# Mutations in a nanobody against a Pontibacter STAS/SEC14 protein

The target, a STAS/SEC14 domain-containing protein from Pontibacter (possibly a single domain of it): MTKIAELTSATGKTFLTIAYDAANNWIYNNWIGYVSPENVKLGSIAVLEAFQTHQTPYGLNDNQELVGRWDEAVDWIEQVWMPQAAAAGLRCYAHVTNQESFAAASAAEMESRTNGLFQMRIFGDMDSAKTWLKECQKSES

The starting nanobody (VHH): QLQLVESGGGLVQAGGSMRLSCAASRNIFLTAVGWHRQAPGKQRELVAKIFLESLDYADSVKGRFTISRDNTKNTVYLQMNSLKVEDTAVYYCAAYSLLDKKDYWGQGTQVTVSS

Backbone model:
């Protein structure tokens, strides 16, 4: 994978890395540690820029190293970020988590949160998420 | 890459109004965008900035200039009212990329305010 960006908090700690996985043709985001609601917004904006510049409709959002929940940012992500990501061409977005980030919703409720803008699913492990993204790619060819 | 093109500059009499436009090559709704200006012999200075819900203005233009955007056109505007001779400058649009950690600049548009 080719690293595109590394975002750091005010204390200098890396909270997000963004990479392009050329072999699988998706953007890979790795969220690390506690991320303040403000930094969730800034990181999500940087992720949007990655979709806008790399012209891939597929994303893998890795939350395995994420600490805490994004409850304060979820409404902004749904109401502001998701429409912009869809306009940038996002088609399929997999989340990997060992926590409750985005995890409060069932699969049907997750579809409702995107409001049909794109497909989004949450997985408990990386292999399941990658398998789903590859199937998403095949159904579009 | 993000490309920015300014337009709307020109000659205007003191007390007049002018609107500058900054057209972007992609959606900039969630991008920090600012207008800067550089008068002859002076350093470039920030005039106005818009990012999310936040608007900032230099003290010298507060109440006279308004920054706004039209997301359907990927365009940011600077409405300049009550223009003064000291507002004469080249005006530049700049957008900050969080991904690239740098500003992208337009070519500039000349504003000349005559007495």
């Amino acid at each position: 994978m080719t690293k595109i960006a590394e975002l750091t908090s005010a204390t200098g700690k890396t909270f997000l890395t963004i990479a392009y996985d050329a072999a699988n043709n998706w953007i890979y985001n790795n969220w690390i540690g506690y991320v303040s609601p403000e930094n969730v917004k800034l990181g999500s904006i940087a992720v949007l820029e990655a979709f806008q510049t790399h012209q891939t409709p597929y994303g893998l959002n890795d939350n395995q190293e994420l600490v805490g929940r994004w409850d304060e940012a979820v409404d902004w992500i749904e109401q502001v970020w998701m429409p912009q990501a869809a306009a940038a061409g996002l088609r399929c977005y997999a989340h990997v988590t060992n926590q409750e980030s985005f995890a409060a919703a069932s699969a049907a409720e997750m579809e409702s949160r995107t409001n049909g803008l794109f497909q989004m699913r949450i997985f408990g492990d990386m292999d399941s998420a990658k398998t789903w993204l590859k199937e998403c790619q095949k159904s579009e060819s | 890459q993000l490309q920015l093109v300014e337009s709307g500059g020109g000659l205007v009499q003191a007390g007049g109004s002018m609107r500058l436009s900054c057209a972007a090559s992609r959606n900039i709704f969630l991008t920090a965008v600012g207008w800067h200006r550089q008068a002859p012999g002076k350093q470039r200075e920030l005039v106005a900035k818009i990012f999310l819900e936040s608007l900032d203005y230099a003290d010298s233009v507060k109440g006279r200039f308004t920054i706004s955007r039209d997301n359907t056109k990927n365009t940011v505007y600077l409405q300049m009212n009550s223009l003064k001779v000291e507002d004469t400058a080249v005006y530049y649009c700049a957008a900050y990329s969080l991904l690239d950690k740098k500003d992208y600049w337009g070519q500039g548009t000349q504003v000349t305010v005559s007495s």

The site comprised a helical stretch of the target from L42 to T53, further helical residues W76, V80 and Q84, and strand residues I4 to L7 and I18. Numbering is sequential along each chain and follows no antibody scheme.

In the starting model, the nanobody's CDR1 loop lay against the helices, with its R26 forming a salt bridge to target E49. CDR2 touched target L42 and I45, while CDR3 hydrogen-bonded to target E49 and reached the strand. All structures and outcomes here were computed, and none was measured experimentally. Each mutation was made in the nanobody, starting from the best design so far.

(1) L99N, in CDR3, ranked worse than the starting design. The leucine had rested against target I4, A5, E49 and A50, where strand meets helix. Asparagine gained a hydrogen bond to the backbone of target A46 but lost A50, and binder L98 lost target L42. A polar amide was probably a poor trade for hydrocarbon in this largely nonpolar spot.

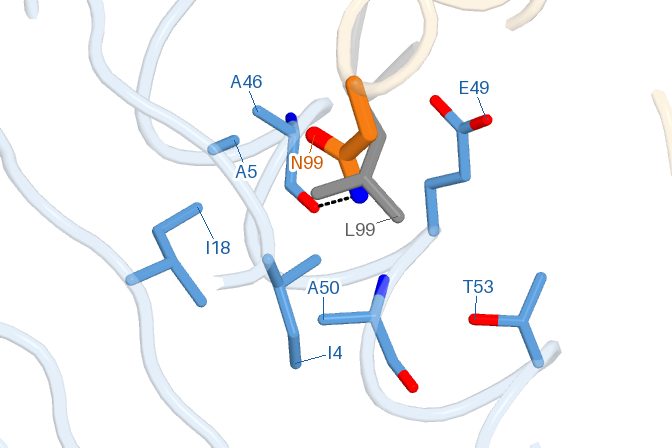
L99N among target I4, A5, A46, E49 and A50, with the old side chain gray, the new one orange and target residues blue. Throughout, dashed lines are the polar contacts of just the one model drawn; only those that persist from model to model count as bonds in the text.

(2) S97H, also in CDR3, was computed to be strongly unfavorable. Serine had hydrogen-bonded to target E49, whereas the mutant could not be placed reliably on the target. An imidazole ring may be too bulky to approach the carboxylate as a small hydroxyl does.

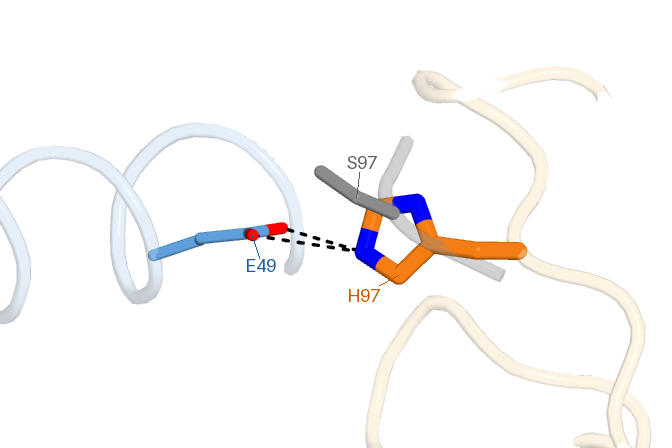
S97H beside target E49.

(3) F29I, in CDR1, made predicted binding much weaker. Phenylalanine had lain against target Q84, and with isoleucine no dependable complex emerged. A nonpolar side chain that branches next to the backbone might suit neither the loop nor the glutamine facing it.

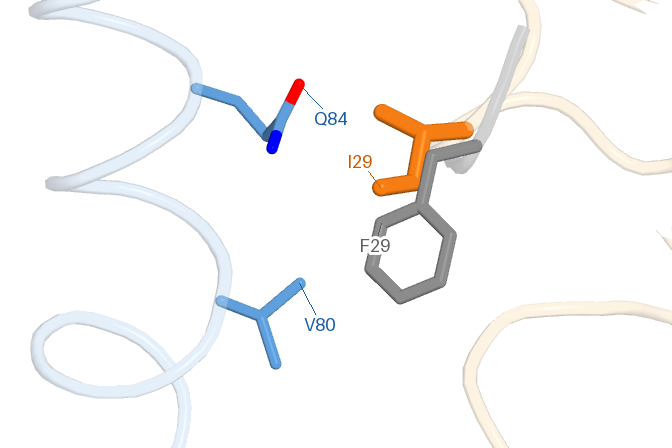
F29I with target V80 and Q84.

(4) F29N ranked better and was carried forward. Asparagine kept the contact with target Q84 and added a hydrogen bond to it. Amides can both donate and accept hydrogen bonds, so asparagine plausibly complemented the glutamine better than a phenyl ring did.

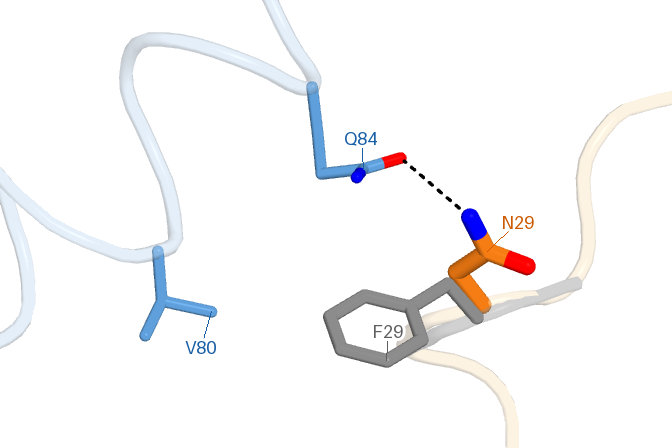
F29N with target V80 and Q84.

(5) L99W, made on the F29N design, had a large negative predicted effect. Leucine had fitted against target I4, A5, E49 and A50, but the tryptophan mutant found no convincing bound arrangement. The space between strand and helix was probably too tight for an indole.

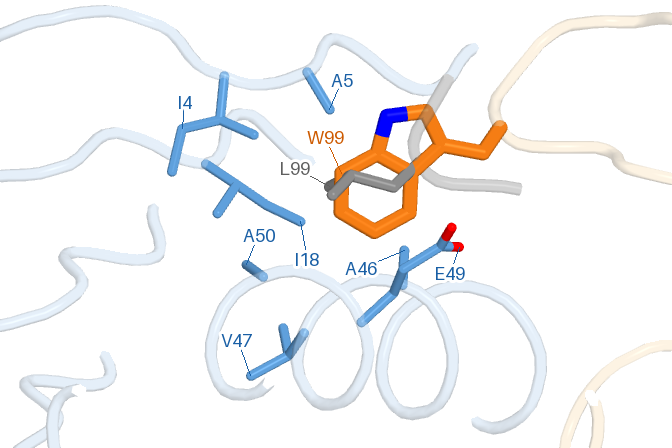
L99W among target I4, A5, I18, A46, E49 and A50.

(6) L30I, in CDR1, was expected to reduce affinity. Leucine had spanned target I45, L48, W76, V80 and Q84. Isoleucine no longer reached W76 or V80, and binder L52 lost its contact with target I45. Since the two side chains are isomers, shape was the likely cause, with leucine's more distant branch covering more of this hydrophobic patch.

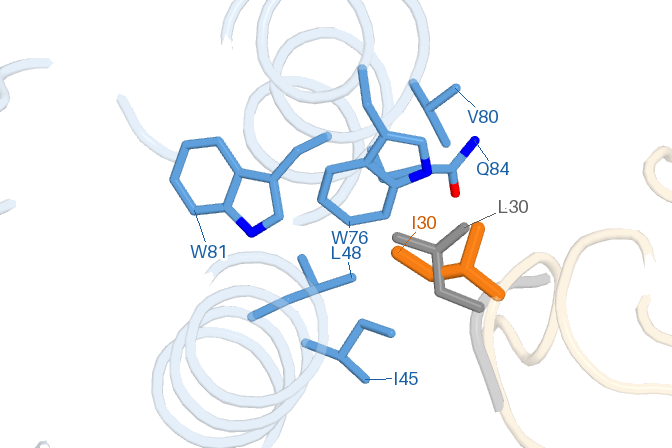
L30I with target I45, L48, W76, V80 and Q84.

(7) K101I, in CDR3, ranked far worse. Lysine had donated a hydrogen bond to the backbone of target E6. The mutant gave no trustworthy model of the complex, so this result alone could not distinguish the loss of that bond from the cost of introducing a branched hydrophobic residue.

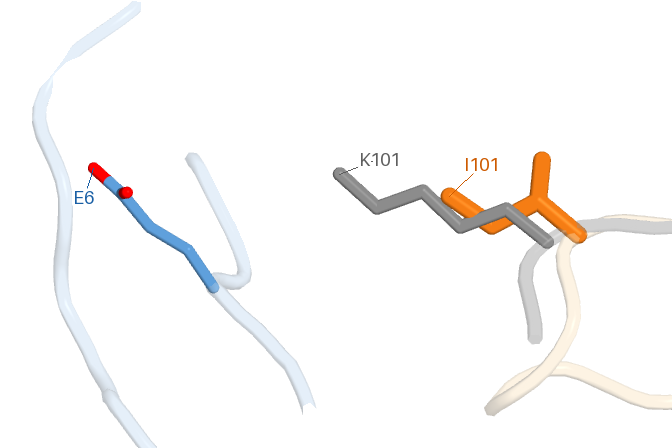
K101I beside target E6.

(8) L98I, in CDR3, was computed to be favorable and joined F29N in the best design so far. Like leucine, isoleucine contacted target L42, I45 and A46, with a backbone hydrogen bond to target E49. Meanwhile binder L99 gained contact with target A46, and binder L52 lost target I45. The altered branching may have seated CDR3 more snugly along the helix.

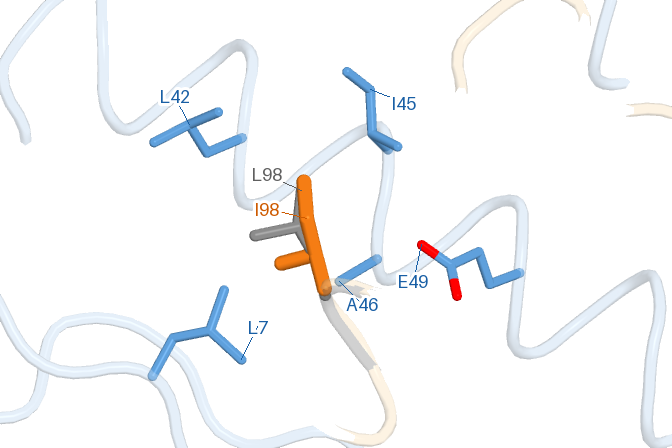
L98I with target L7, L42, I45, A46 and E49.

(9) K101S left predicted binding about the same and was not kept. Serine made no persistent target contact, so the bond to target E6 disappeared, while binder L99 gained a backbone hydrogen bond to target E49. The lysine's bond therefore seemed dispensable, and the K101I result more likely reflected isoleucine's shape or hydrophobicity.

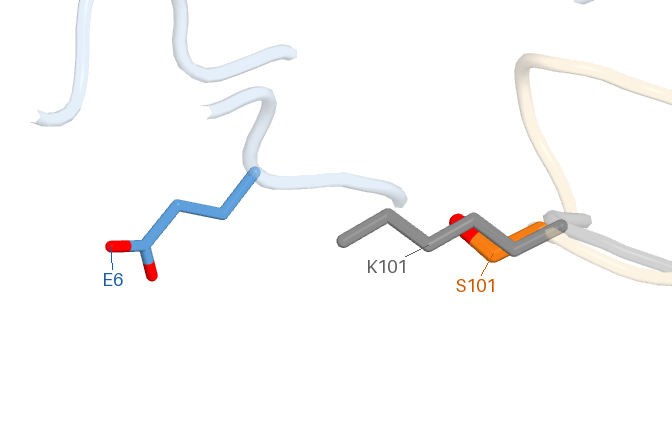
K101S beside target E6.

(10) L52V, in CDR2, had a negative predicted effect. Leucine had only grazed target W76, and the shorter valine just brushed target V80. Such marginal contacts did not explain the decline.

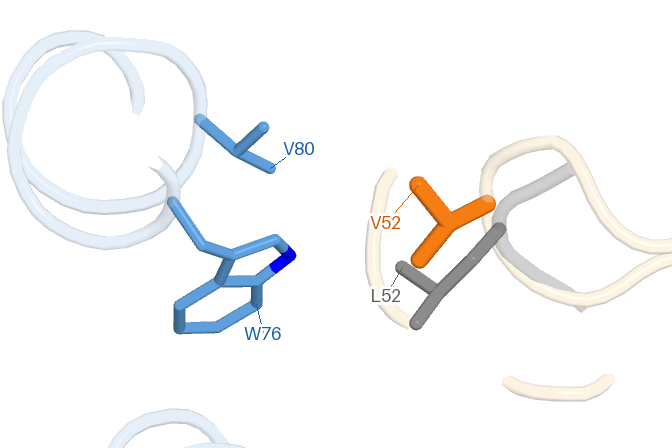
L52V with target W76 and V80.

(11) L99R was expected to reduce affinity sharply. Leucine had been nestled among target I4, A5, A46, E49 and A50, and arginine left the nanobody's placement uncertain. Although the acidic target E49 was close, a long, charged side chain was probably hard to accommodate among the nonpolar residues.

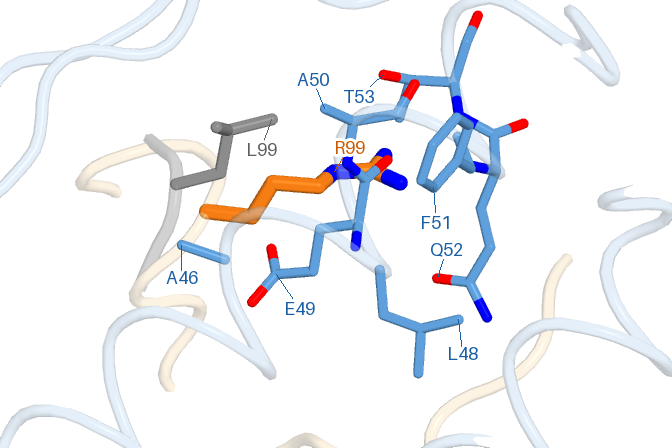
L99R laid onto the earlier design's pose, near target A46, E49, A50, Q52 and T53.

(12) L99V ranked worse. Valine kept target I4, A5, A46 and E49 and made a backbone hydrogen bond to E49, but fell short of A50. Binder I98 gained target L7, while the salt bridge from binder R26 to target E49 was lost. Hydrophobic character without leucine's reach appeared to be insufficient.

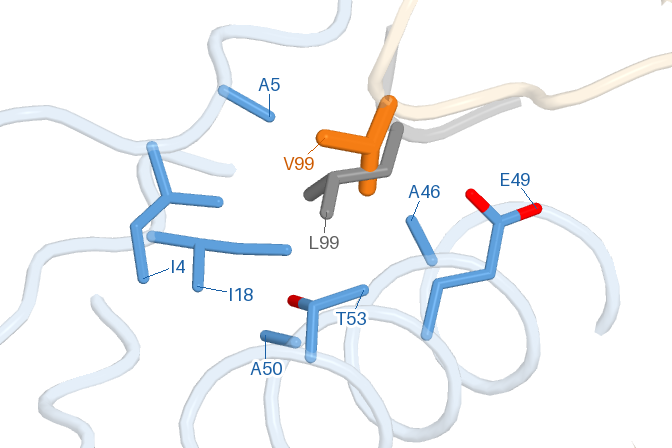
L99V among target I4, A5, A46, E49 and A50.

(13) L99W, now in the design containing L98I, was computed to be highly unfavorable. Leucine's contacts with target I4, A5, A46, E49 and A50 gave way to a poorly defined complex. Changing the neighboring residue had apparently made no room for tryptophan.

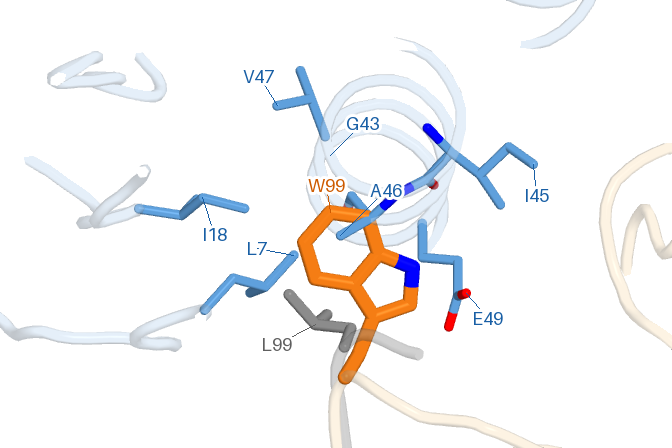
L99W laid onto the earlier design's pose, near target L7, I18, I45, A46 and E49.

(14) D103T, in CDR3, made predicted binding stronger and was carried forward with F29N and L98I. Neither aspartate nor threonine touched the target consistently, so the contacts offered no explanation. Removing a negative charge or altering the loop's preferred shape might have helped indirectly.

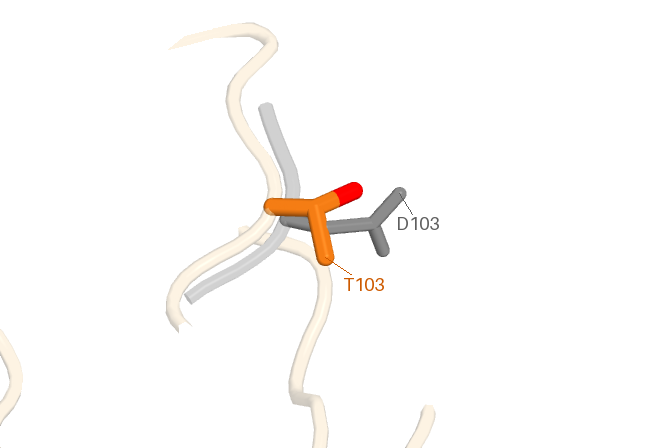
D103T, with no target residue near enough to be drawn.

(15) S97N ranked far worse than the best design so far. Serine had hydrogen-bonded to target E49, and the mutant had no reliable docked position. Asparagine, like histidine, can donate hydrogen bonds, so the two results together suggested that serine's small size or precise geometry mattered.

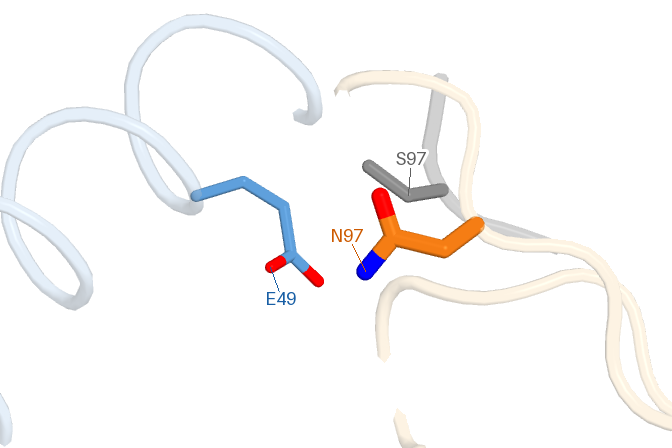
S97N beside target E49.

(16) L52F had a strongly negative predicted effect. Leucine had made only glancing contact with target I45, whereas phenylalanine pressed against target I45 and W76. The added contact did not account for the result, though the ring may have strained the surrounding fit.

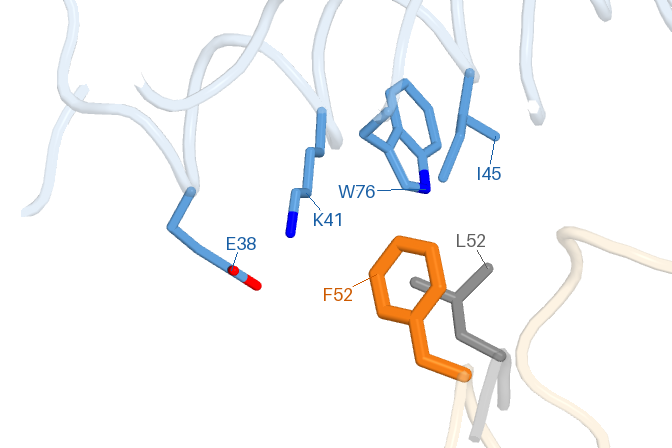
L52F with target E38, K41, I45 and W76.

(17) L99A weakened predicted binding. Alanine retained target A46 and E49, including the backbone hydrogen bond, but lost target I4 and A50. Binder I98 picked up target L7, and binder R26 lost its salt bridge to target E49. A methyl group probably left the space underfilled.

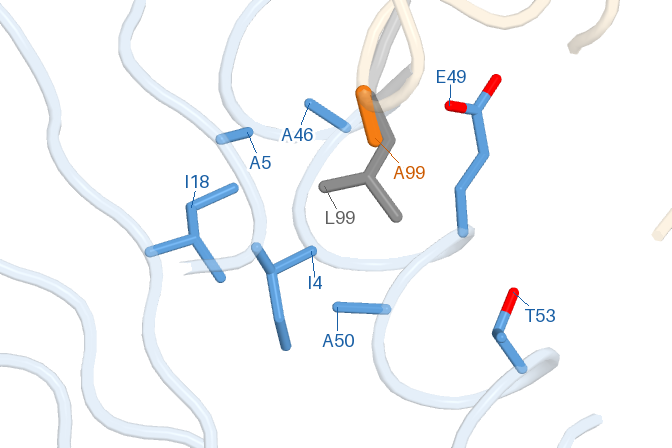
L99A among target I4, A5, A46, E49 and A50.

(18) L99V, this time with D103T present, was computed to be unfavorable. Valine gained target A5 but lost A50, and binder R26 again lost its salt bridge to target E49. New contacts from binder L52 to target I45 and from binder I98 to target L7 apparently did not compensate.

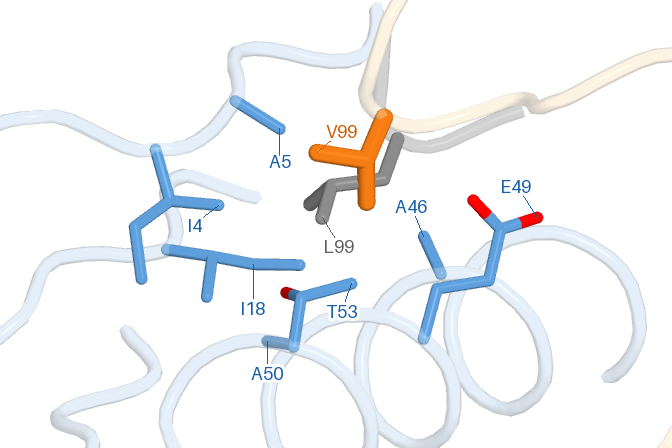
L99V with target I4, A5, I18, A46, E49 and A50.

The best design overall carried F29N, L98I and D103T. It ranked far better than the start, and its interface was predicted with confidence.

Its sequence: QLQLVESGGGLVQAGGSMRLSCAASRNINLTAVGWHRQAPGKQRELVAKIFLESLDYADSVKGRFTISRDNTKNTVYLQMNSLKVEDTAVYYCAAYSILDKKTYWGQGTQVTVSS

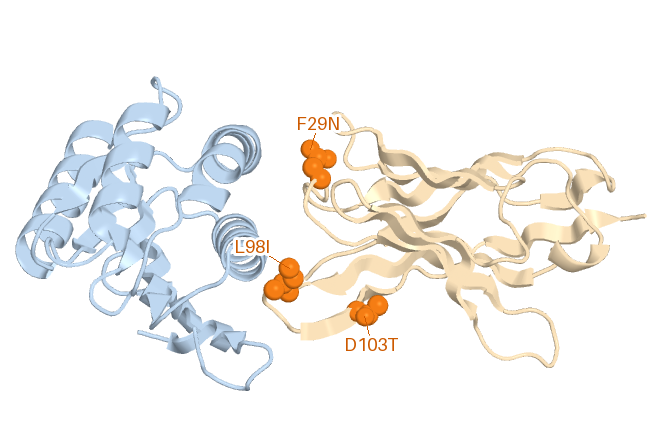
The whole final complex, with the target pale blue, the binder pale orange and side chains that differ from the start as orange spheres.

The predictions favored a binder that surrounds target E49 with polar partners and covers the nearby nonpolar surface with closely fitting side chains. In the final model, E49 received a salt bridge from binder R26, a hydrogen bond from binder S97, and backbone hydrogen bonds from binder I98 and L99. Serine was strongly preferred at binder position 97 over the larger histidine and asparagine.

For the binder's hydrophobic contacts, the predictions favored isoleucine at 98 against target L42, I45 and A46, leucine at 99 reaching target I4 and A50, and leucine at 30 reaching target W76 and V80. Binder F51 also covered target L42 and I45, and binder N27 hydrogen-bonded to target Q52 and Q84, but like R26 they were never varied.

Elsewhere on the binder, asparagine ranked best at 29, although in the final model it touched target Q84 without the earlier hydrogen bond. Position 101 accepted the polar lysine or serine, 103 favored threonine over aspartate, and 52 favored leucine over both valine and phenylalanine. The predictions argued most strongly against enlarging 97 or 52, placing tryptophan or arginine at 99, and putting isoleucine at 29 or 101. Asparagine or a shorter side chain at 99, and isoleucine at 30, carried smaller but clear predicted costs.